Substitutions in an antibody Fv designed against a Bacillaceae acylphosphatase

Target, acylphosphatase (residues unprefixed): MIVHIIFDGRVQGVGFRYSVMQKALEYGINGWVRNNDDGTVEMEGEGTEEQVKMFVESLRTWPNRFIKVTNKKITYLEVEKGYKKFSIVG

Starting Fv (heavy chain H:, light chain L:, each numbered sequentially): VH: QVQLQESGPGLVKPSQTLSLTCSFSGFSLSNSVFRAGWIRQPSGKGLEWLAHIFGDDDAYYNPSLKSRLTISKDTSKNQVSLKITSVTAADTAVYFCARVQPNTEAHDSWGQGTLVTVSS VL: DIQMTQSTSSLSASVGDRVTITCRASQSISGFLNWYQQKPGKAVKLLIYWASSLQSGVPSRFSGSGSGTDYTLTISSLQQEDFATYFCQQNPNDGYTFGQGTKLEIK

This is the structural model for those sequences.
């Protein structure tokens, strides 16, 4: 299962991508996360349906006060892309 | 090429307001993904973060100094300014302007600094 | 407030030496640790971000490691231009705090 998420808010330059990566590692999610030029952060994560559910639920809380997520656009895809690790790619 | 340059008064009397300006080139704060800010260093001491400002005017301050600090910008002039009210000798320091790049989340470009002395 | 401690204020070393500088956080900082180089009269230079990522244009003899509360900067073979003061810095759990610095001097 693939989850694709676009995050809006104060999400760039505040440790957000690293926090997403740590959550992904905790729940066994492979994929990537990047800063977009429009100030959003975009990610794609791959795992079992249960891993993806737990990972997405973990995105409700963040470890530092500078992170402010004002919106998440979440799309689920029932495909496999074969990601082998989780990387910050931009 | 990213460049930053600080400008300050050199000498300020106690209880007055210290005003600093940073002029920069090679990037724009009109793109809200960058931010700029101020760090200071008292003589022979470590670095102390003071404030950051984003392109949308969202500002973040060192909590221990917040009541005395105001950061502002003029995007059309490529300038960031800092005011520190009610200065004392403890505010004597070299003041640095710096940029935070969103990809590294670190102060990746700094000015050379400007010395400000608070003395009667 | 998170305190950053560099337990060594100065080190003496020779060109070609391997040098390690340490930094400790008062609580876990999730690997958000940067290293900076400062020389008198010059702009401060970013070396390492995210504990171990090398900034563009920084020589590969510089490396960073650590997690949780304990972090290190290593210079594998010291060069003449590396004599400077080195600061760690955490970001942004409780604002941005710097270590007090470690001055690297010629022996």
């Amino acid at each position: 299962m693939i989850v694709h998420i676009i995050f809006d808010g104060r999400v760039q330059g505040v440790g957000f991508r690293y926090s997403v990566m740590q959550k992904a590692l905790e729940y066994g999610i492979n994929g990537w996360v990047r800063n977009n030029d429009d100030g959003t952060v975009e990610m794609e994560g791959e795992g079992t349906e249960e891993q993806v559910k737990m990972f997405v639920e973990s995105l409700r809380t963040w470890p530092n006060r500078f992170i402010k997520v004002t919106n998440k656009k979440i799309t689920y895809l029932e495909v496999e892309k074969g990601y082998k690790k989780f990387s910050i790619v931009g | 090429q990213v460049q930053l340059q600080e400008s300050g008064p050199g000498l300020v009397k106690p209880s007055q307001t210290l005003s600093l300006t940073c002029s920069f080139s090679g990037f724009s704060l009109s793109n809200s993904v960058f931010r700029a800010g101020w760090i200071r260093q008292p003589s022979g001491k470590g670095l102390e973060w003071l404030a950051h400002i984003f392109g949308d005017d969202d500002a973040y301050y060192n909590p221990s100094l917040k009541s005395r600090l105001t950061i502002s910008k003029d995007t059309s002039k490529n300038q960031v300014s800092l005011k520190i009210t009610s200065v004392t000798a403890a505010d004597t320091a070299v003041y640095f302007c710096a940029r935070v790049q969103p990809n590294t989340e670190a102060h990746d470009s700094w000015g050379q600094g400007t010395l400000v002395t608070v003395s009667s | 407030d998170i305190q950053m401690t560099q337990s060594t204020s100065s080190l003496s070393a020779s060109v070609g030496d391997r040098v390690t500088i340490t930094c400790r956080a008062s609580q876990s900082i999730s690997g958000f640790l940067n290293w900076y180089q400062q020389k008198p009269g010059k702009a401060v230079k970013l070396l390492i971000y995210w504990a171990s990522s090398l900034q563009s244009g920084v020589p590969s003899r510089f490396s960073g490691s650590g997690s949780g509360t304990d972090y290190t900067l290593t210079i594998s073979s010291l060069q003449q231009e590396d004599f400077a003061t080195y600061f760690c810095q955490q970001n942004p759990n409780d604002g941005y705090t710097f270590g007090q610095g470690t001055k690297l001097e010629i022996k």

All structures and binding outcomes below were predicted by computation, and none came from an assay.

(1) The first variant carried H:p.Ser32Arg in CDR-H1. Judged against the starting design, its predicted hold on the target was far firmer. The serine had only grazed the target's Arg10, whereas the arginine formed a salt bridge with Asp8, hydrogen-bonded to the backbones of Gly9 and Asp38, and rested against Gly39. Its length and positive charge probably let it engage an acidic patch beyond the reach of serine. Elsewhere, H:Tyr60 gained a hydrogen bond to Arg10. This variant became the incumbent.

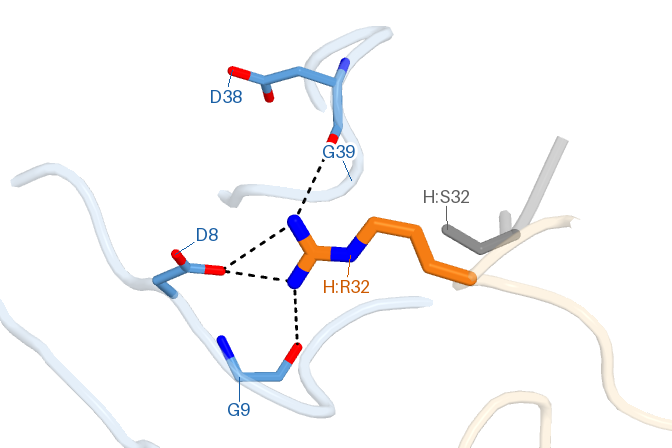
H:p.Ser32Arg, with the old side chain in gray, the new one in orange, and target residues Asp8, Gly9, Asp38 and Gly39 in blue. Here and below, any dashes link polar atoms that lie close in one sampled model; the text counts only contacts that most of the models share.

(2) For H:p.Glu105Asp in CDR-H3, predicted affinity was classed as improved. The glutamate had hydrogen-bonded to the backbones of Val14 and Gly15 and paired with Arg17. Aspartate gave up that salt bridge but bonded to the backbone of Gly13 as well and lay against both glycines. The shorter side chain apparently seated its carboxylate better in this loop, outweighing hydrogen bonds lost by H:Pro102 and H:Asn103. The substitution was carried forward.

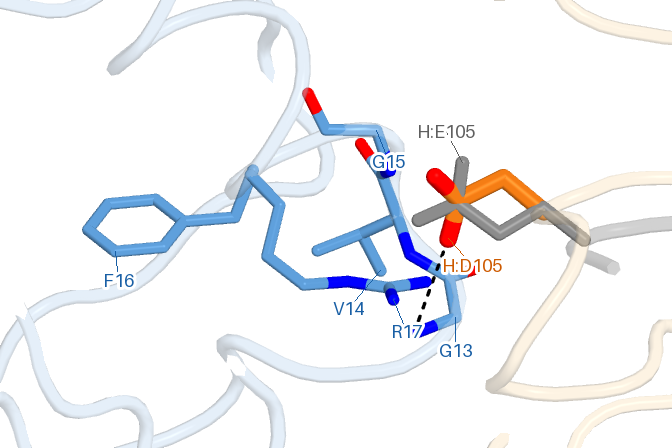
H:p.Glu105Asp with the target segment from Gly13 to Arg17.

(3) Next to the incumbent, the CDR-L2 variant L:p.Trp50Ile was predicted to bind worse. Tryptophan had spanned Arg17, Tyr18 and Ile88, while isoleucine reached only Tyr18. A smaller, branched side chain presumably could not cover the same surface as the broad indole ring, and a new salt bridge between H:Asp105 and Arg17 did not compensate. The tryptophan was retained.

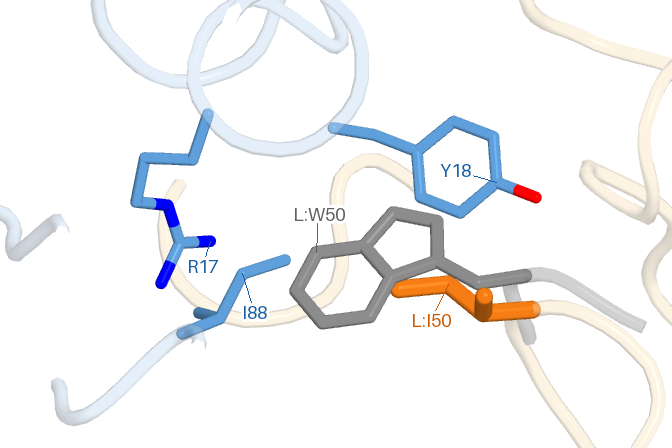
L:p.Trp50Ile with target residues Arg17, Tyr18 and Ile88.

(4) Put simply, L:p.Pro92Asp in CDR-L3 left the modelled Fv sticking to the target about as tightly as before. Proline had lain against Asn64 and Phe66, and aspartate found no lasting partner. The proline's contacts therefore seemed to contribute little, and the incumbent was unchanged.

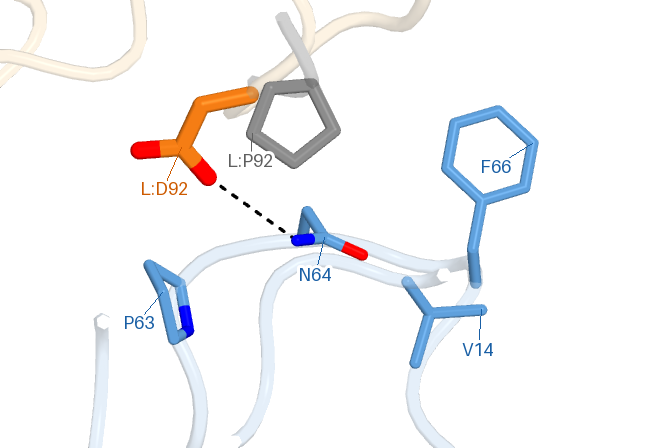
L:p.Pro92Asp with target residues Val14, Pro63, Asn64 and Phe66.

(5) The net result of H:p.Asp58Ser in CDR-H2 was that predicted binding was essentially unaffected. Salt bridges to Arg10 and Lys68 gave way to a hydrogen bond with Arg10. The charge may have been dispensable because nearby H:Asp56 still paired with that arginine. The variant was not adopted.

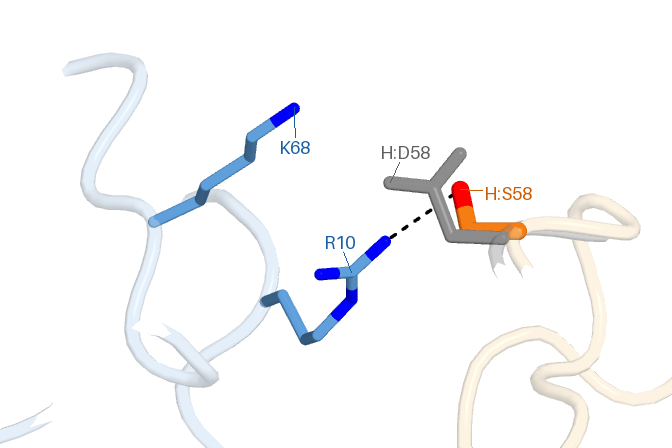
H:p.Asp58Ser with target residues Arg10 and Lys68.

(6) The computed consequence of L:p.Asp94Pro in CDR-L3 was preserved binding. Aspartate had made only marginal contact with Arg65, and proline hydrogen-bonded to that residue through its backbone. H:Asp105 also gained a salt bridge with Arg17. The contacts did not explain why these additions brought no benefit, and the incumbent stood.

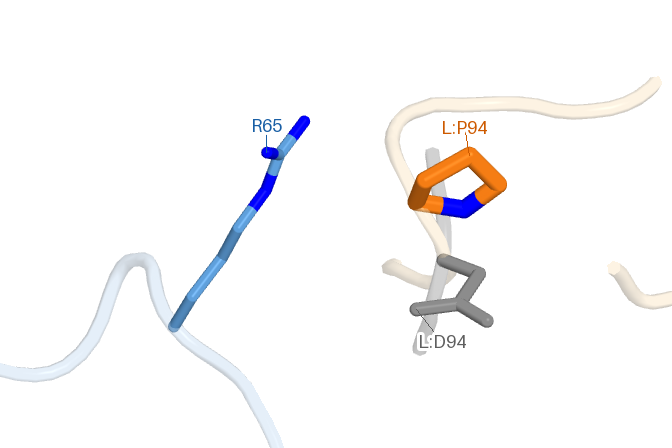
L:p.Asp94Pro with target residue Arg65.

(7) With L:p.Ser30Asp in CDR-L1, the predicted hold on the target was neither clearly firmer nor looser than the incumbent's. Both residues hydrogen-bonded to Gln22 through their own backbone, which probably made the side chain unimportant. L:Phe32 lost its contact with Gly15 at no evident cost. The serine stayed.

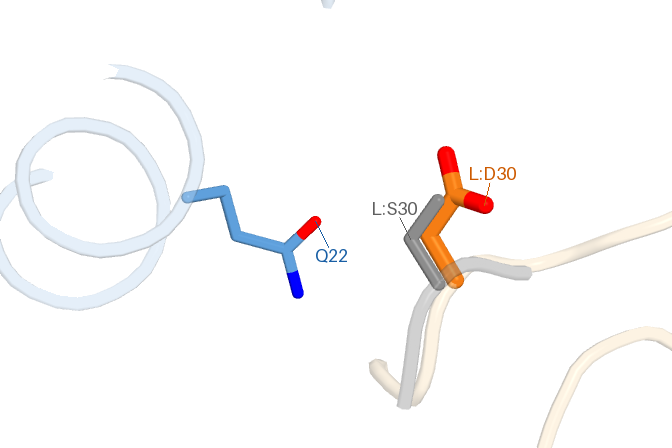
L:p.Ser30Asp with target residue Gln22.

(8) For H:p.Tyr61Met in CDR-H2, predicted affinity was classed as essentially unaltered. Tyrosine had merely brushed Arg65, and methionine made no persistent contact, suggesting a peripheral position with little to lose. The substitution was not kept.

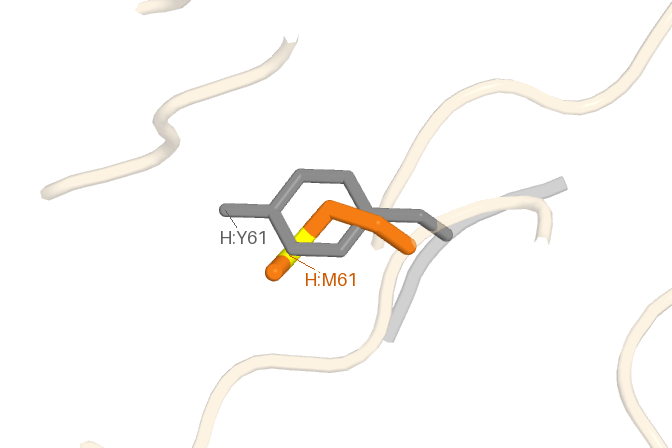
H:p.Tyr61Met, with no target residue close enough to be drawn.

(9) Compared with the incumbent, L:p.Gly31Val/L:p.Trp50Leu, in CDR-L1 and CDR-L2, was predicted to bind far worse. Valine settled against Tyr18, which glycine had scarcely reached. Leucine also touched Tyr18 but lost the tryptophan's contacts with Arg17 and Ile88, as isoleucine had in variant 3. Removal of the indole was thus a likely contributor, although the valine was never tested alone and may have added to the damage. Both substitutions were discarded.

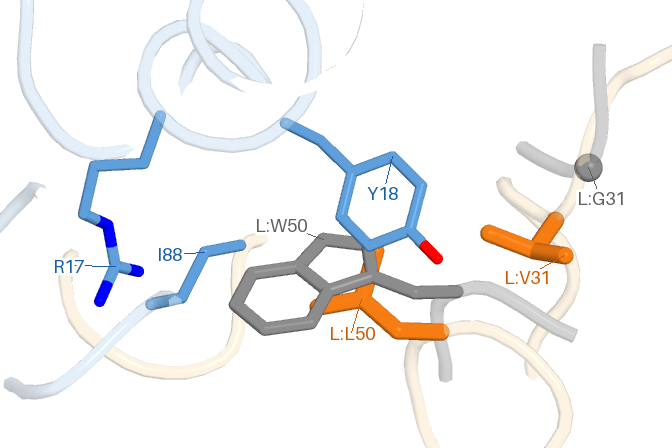
L:p.Gly31Val/L:p.Trp50Leu with target residues Arg17, Tyr18 and Ile88.

(10) In short, H:p.Thr104Tyr in CDR-H3 made the modelled Fv stick to the target far less tightly. Both residues only skimmed Arg17, and H:Asn103 even regained a hydrogen bond to Asn35, so the contacts did not account for the result. One possibility was that the bulky ring strained the loop that positioned H:Asp105. Threonine was retained.

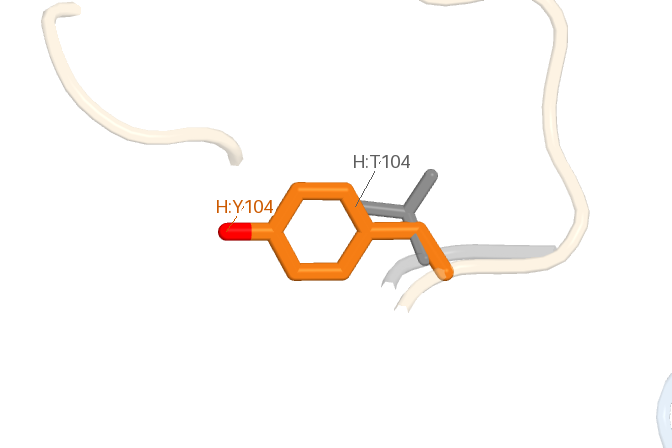
H:p.Thr104Tyr, with no target residue near enough to be shown.

(11) The net result of H:p.Phe54Asp in CDR-H2 was much poorer predicted binding. The phenyl ring had nestled against Arg10, Val14 and Phe66, whereas aspartate kept only a faint contact with Arg10. The salt bridges from H:Asp56 to Arg10 and from H:Asp58 to Lys68 also disappeared. Despite the positive charges nearby, this site appeared to need hydrophobic bulk, which may also have held the neighbouring aspartates in place. The incumbent remained.

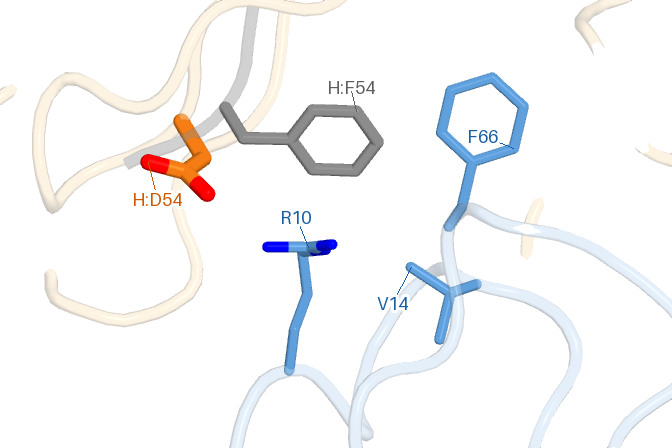
H:p.Phe54Asp with target residues Arg10, Val14 and Phe66.

(12) The computed consequence of H:p.Pro102Asp in CDR-H3 was greatly weakened binding. Aspartate kept the backbone hydrogen bonds to Arg17 and Asn35 and added a contact with Gln12, while H:Val100 parted from Gly13 and H:Tyr60 from Arg65. These modest shifts did not readily explain so large a decline. Proline's rigidity may have supported the loop, or another carboxylate near H:Asp105 may have been unfavorable. The variant was rejected.

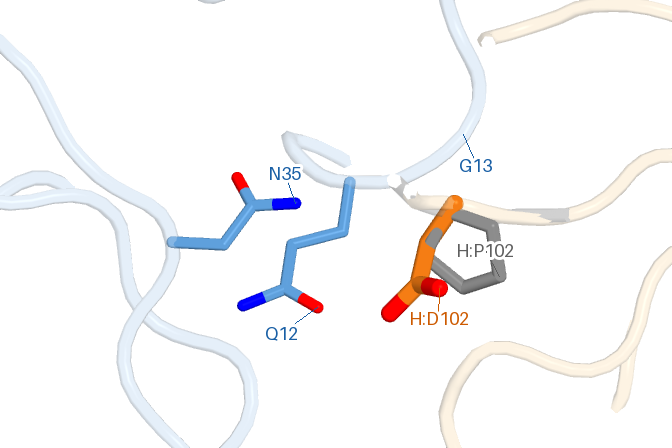
H:p.Pro102Asp with target residues Gln12, Gly13 and Asn35.

(13) Judged against the incumbent, L:p.Asp94Gly in CDR-L3 gave a firmer predicted hold on the target. In place of aspartate's glancing contact with Arg65, the glycine backbone hydrogen-bonded to both Asn64 and Arg65. The backbone of L:Asn91 also bonded to Asn64, and L:Phe32 met Gln22. Proline had removed the same charge and reached Arg65 without benefit in variant 6, so the gain plausibly came from glycine's flexibility letting the loop engage Asn64. This variant became the incumbent.

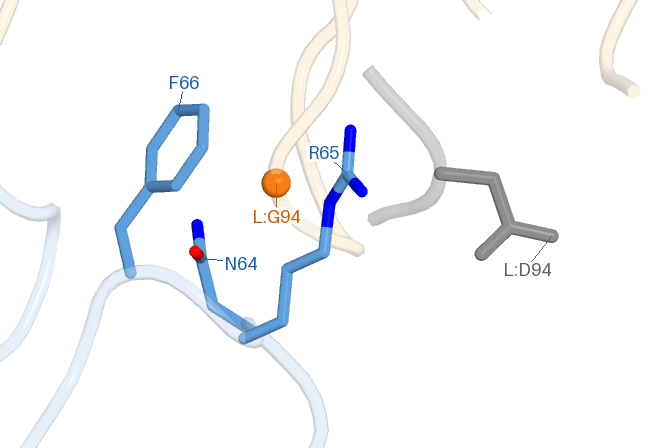
L:p.Asp94Gly, with the old binder laid onto the new pose beside target residues Asn64, Arg65 and Phe66.

(14) For L:p.Ser30Tyr/L:p.Asn93Leu, in CDR-L1 and CDR-L3, predicted affinity was classed as about the same. Tyrosine lost the backbone hydrogen bond to Gln22 and only grazed that residue and Tyr18. Leucine kept the main-chain bond with Arg65 and added packing against Pro63, while L:Gly94 lost its bond to Asn64. Gains and losses may have cancelled, and neither substitution was carried forward.

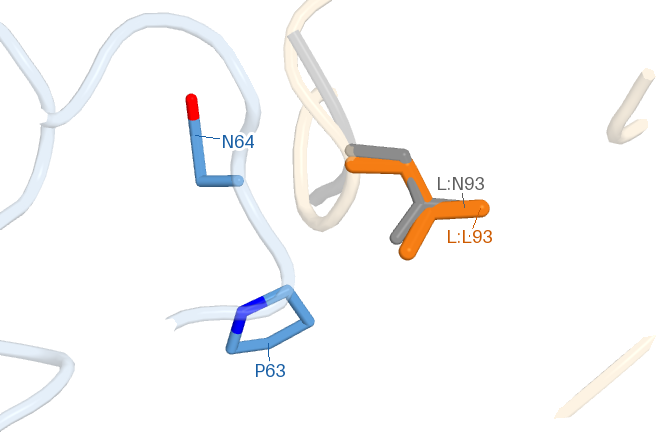
L:p.Asn93Leu with target residues Pro63 and Asn64.

(15) Next to the incumbent, H:p.Asp58Asn/H:p.Asn103Arg, in CDR-H2 and CDR-H3, was expected to bind worse. H:Asn58 lost the salt bridges to Arg10 and Lys68 and, unlike the serine of variant 5, made no replacement hydrogen bond. H:Arg103 simply kept the backbone bond to Arg17, perhaps bringing like charges together. Backbone bonds from L:Asn91 to Asn64 and from L:Asn93 to Arg65 were also lost. The decline could not be assigned to either substitution, and both were dropped.

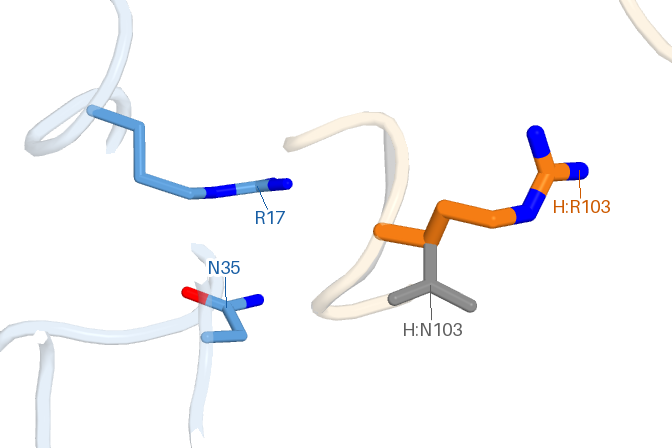
H:p.Asn103Arg with target residues Arg17 and Asn35.

(16) Put simply, H:p.Asp56Tyr/L:p.Pro92Thr, in CDR-H2 and CDR-L3, made the modelled Fv stick much less tightly. Tyrosine forfeited the salt bridge to Arg10 and found no stable contact. Threonine, like the incumbent's proline, hardly touched Pro63, but L:Asn93 switched its backbone bond from Arg65 to Pro63 and L:Gly94 lost its bond to Asn64. The tolerance of L:Pro92 to change in variant 4 pointed toward the lost salt bridge, without isolating it. The incumbent was kept.

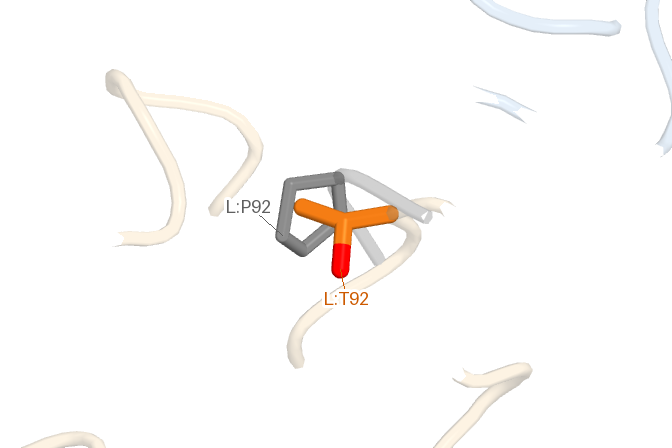
L:p.Pro92Thr, with no target residue close enough to be drawn.

(17) The net result of H:p.Arg35Gln/L:p.Pro92Tyr, in CDR-H1 and CDR-L3, was improved predicted binding. Arginine had hydrogen-bonded to the Gly13 backbone and leaned on Phe66, whereas glutamine bonded to the backbones of both Gln12 and Gly13 and lay against the latter. Tyrosine packed against Pro63, which proline had only brushed, and L:Trp50 gained a backbone bond to Tyr18. A compact amide may have suited the glycine-rich loop, and aromatic rings often stack well on proline, but the two contributions were not separated. Both substitutions were kept.

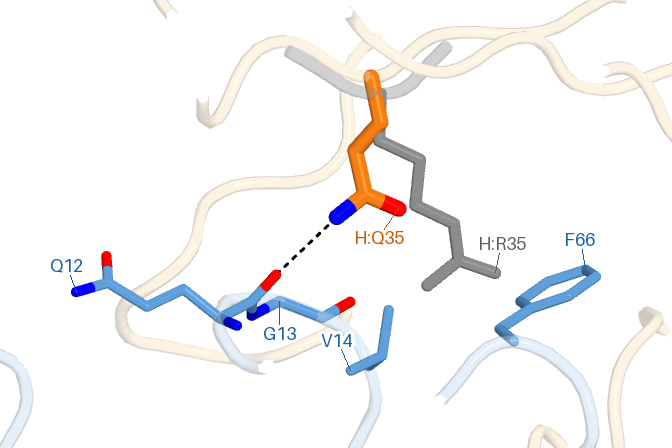
H:p.Arg35Gln with target residues Gln12, Gly13, Val14 and Phe66.

The best design overall was variant 17, which carried H:p.Ser32Arg/H:p.Arg35Gln/H:p.Glu105Asp/L:p.Pro92Tyr/L:p.Asp94Gly and was predicted to bind far better than the starting Fv.

Final Fv: VH: QVQLQESGPGLVKPSQTLSLTCSFSGFSLSNRVFQAGWIRQPSGKGLEWLAHIFGDDDAYYNPSLKSRLTISKDTSKNQVSLKITSVTAADTAVYFCARVQPNTDAHDSWGQGTLVTVSS VL: DIQMTQSTSSLSASVGDRVTITCRASQSISGFLNWYQQKPGKAVKLLIYWASSLQSGVPSRFSGSGSGTDYTLTISSLQQEDFATYFCQQNYNGGYTFGQGTKLEIK

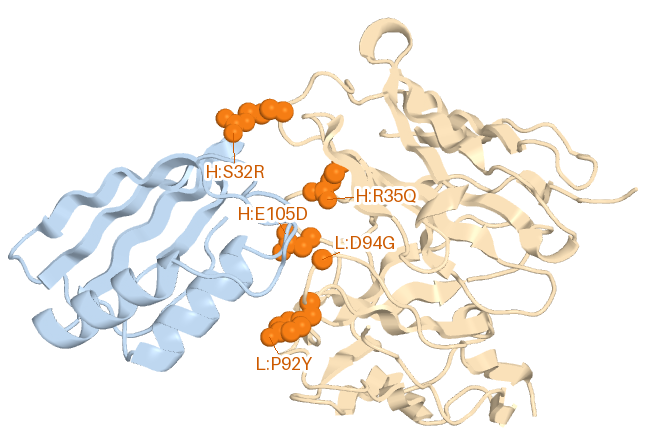
The whole final complex, with the target in pale blue, the binder in pale orange and the side chains that differ from the start as orange spheres.

Overall, the predictions favored a binder that met the backbone of the target's Gln12 to Gly15 loop with compact polar groups, notably aspartate over glutamate at H:105. They also favored complementary charges nearby, with arginine at H:32 for Asp8 and probably aspartate at H:56 for Arg10. Large aromatic side chains carried the packing: H:Phe54 against Arg10, Val14 and Phe66, and L:Trp50 against Arg17, Tyr18 and Ile88. Glycine at L:94 suited backbone bonding to Asn64 and Arg65, while glutamine at H:35 and tyrosine at L:92 were supported only as a pair.

The predictions disfavored smaller aliphatic residues at L:50, aspartate in place of H:Phe54 or H:Pro102, and a bulky tyrosine in place of H:Thr104. The single substitutions tested at H:58, H:61 and L:30 made little difference.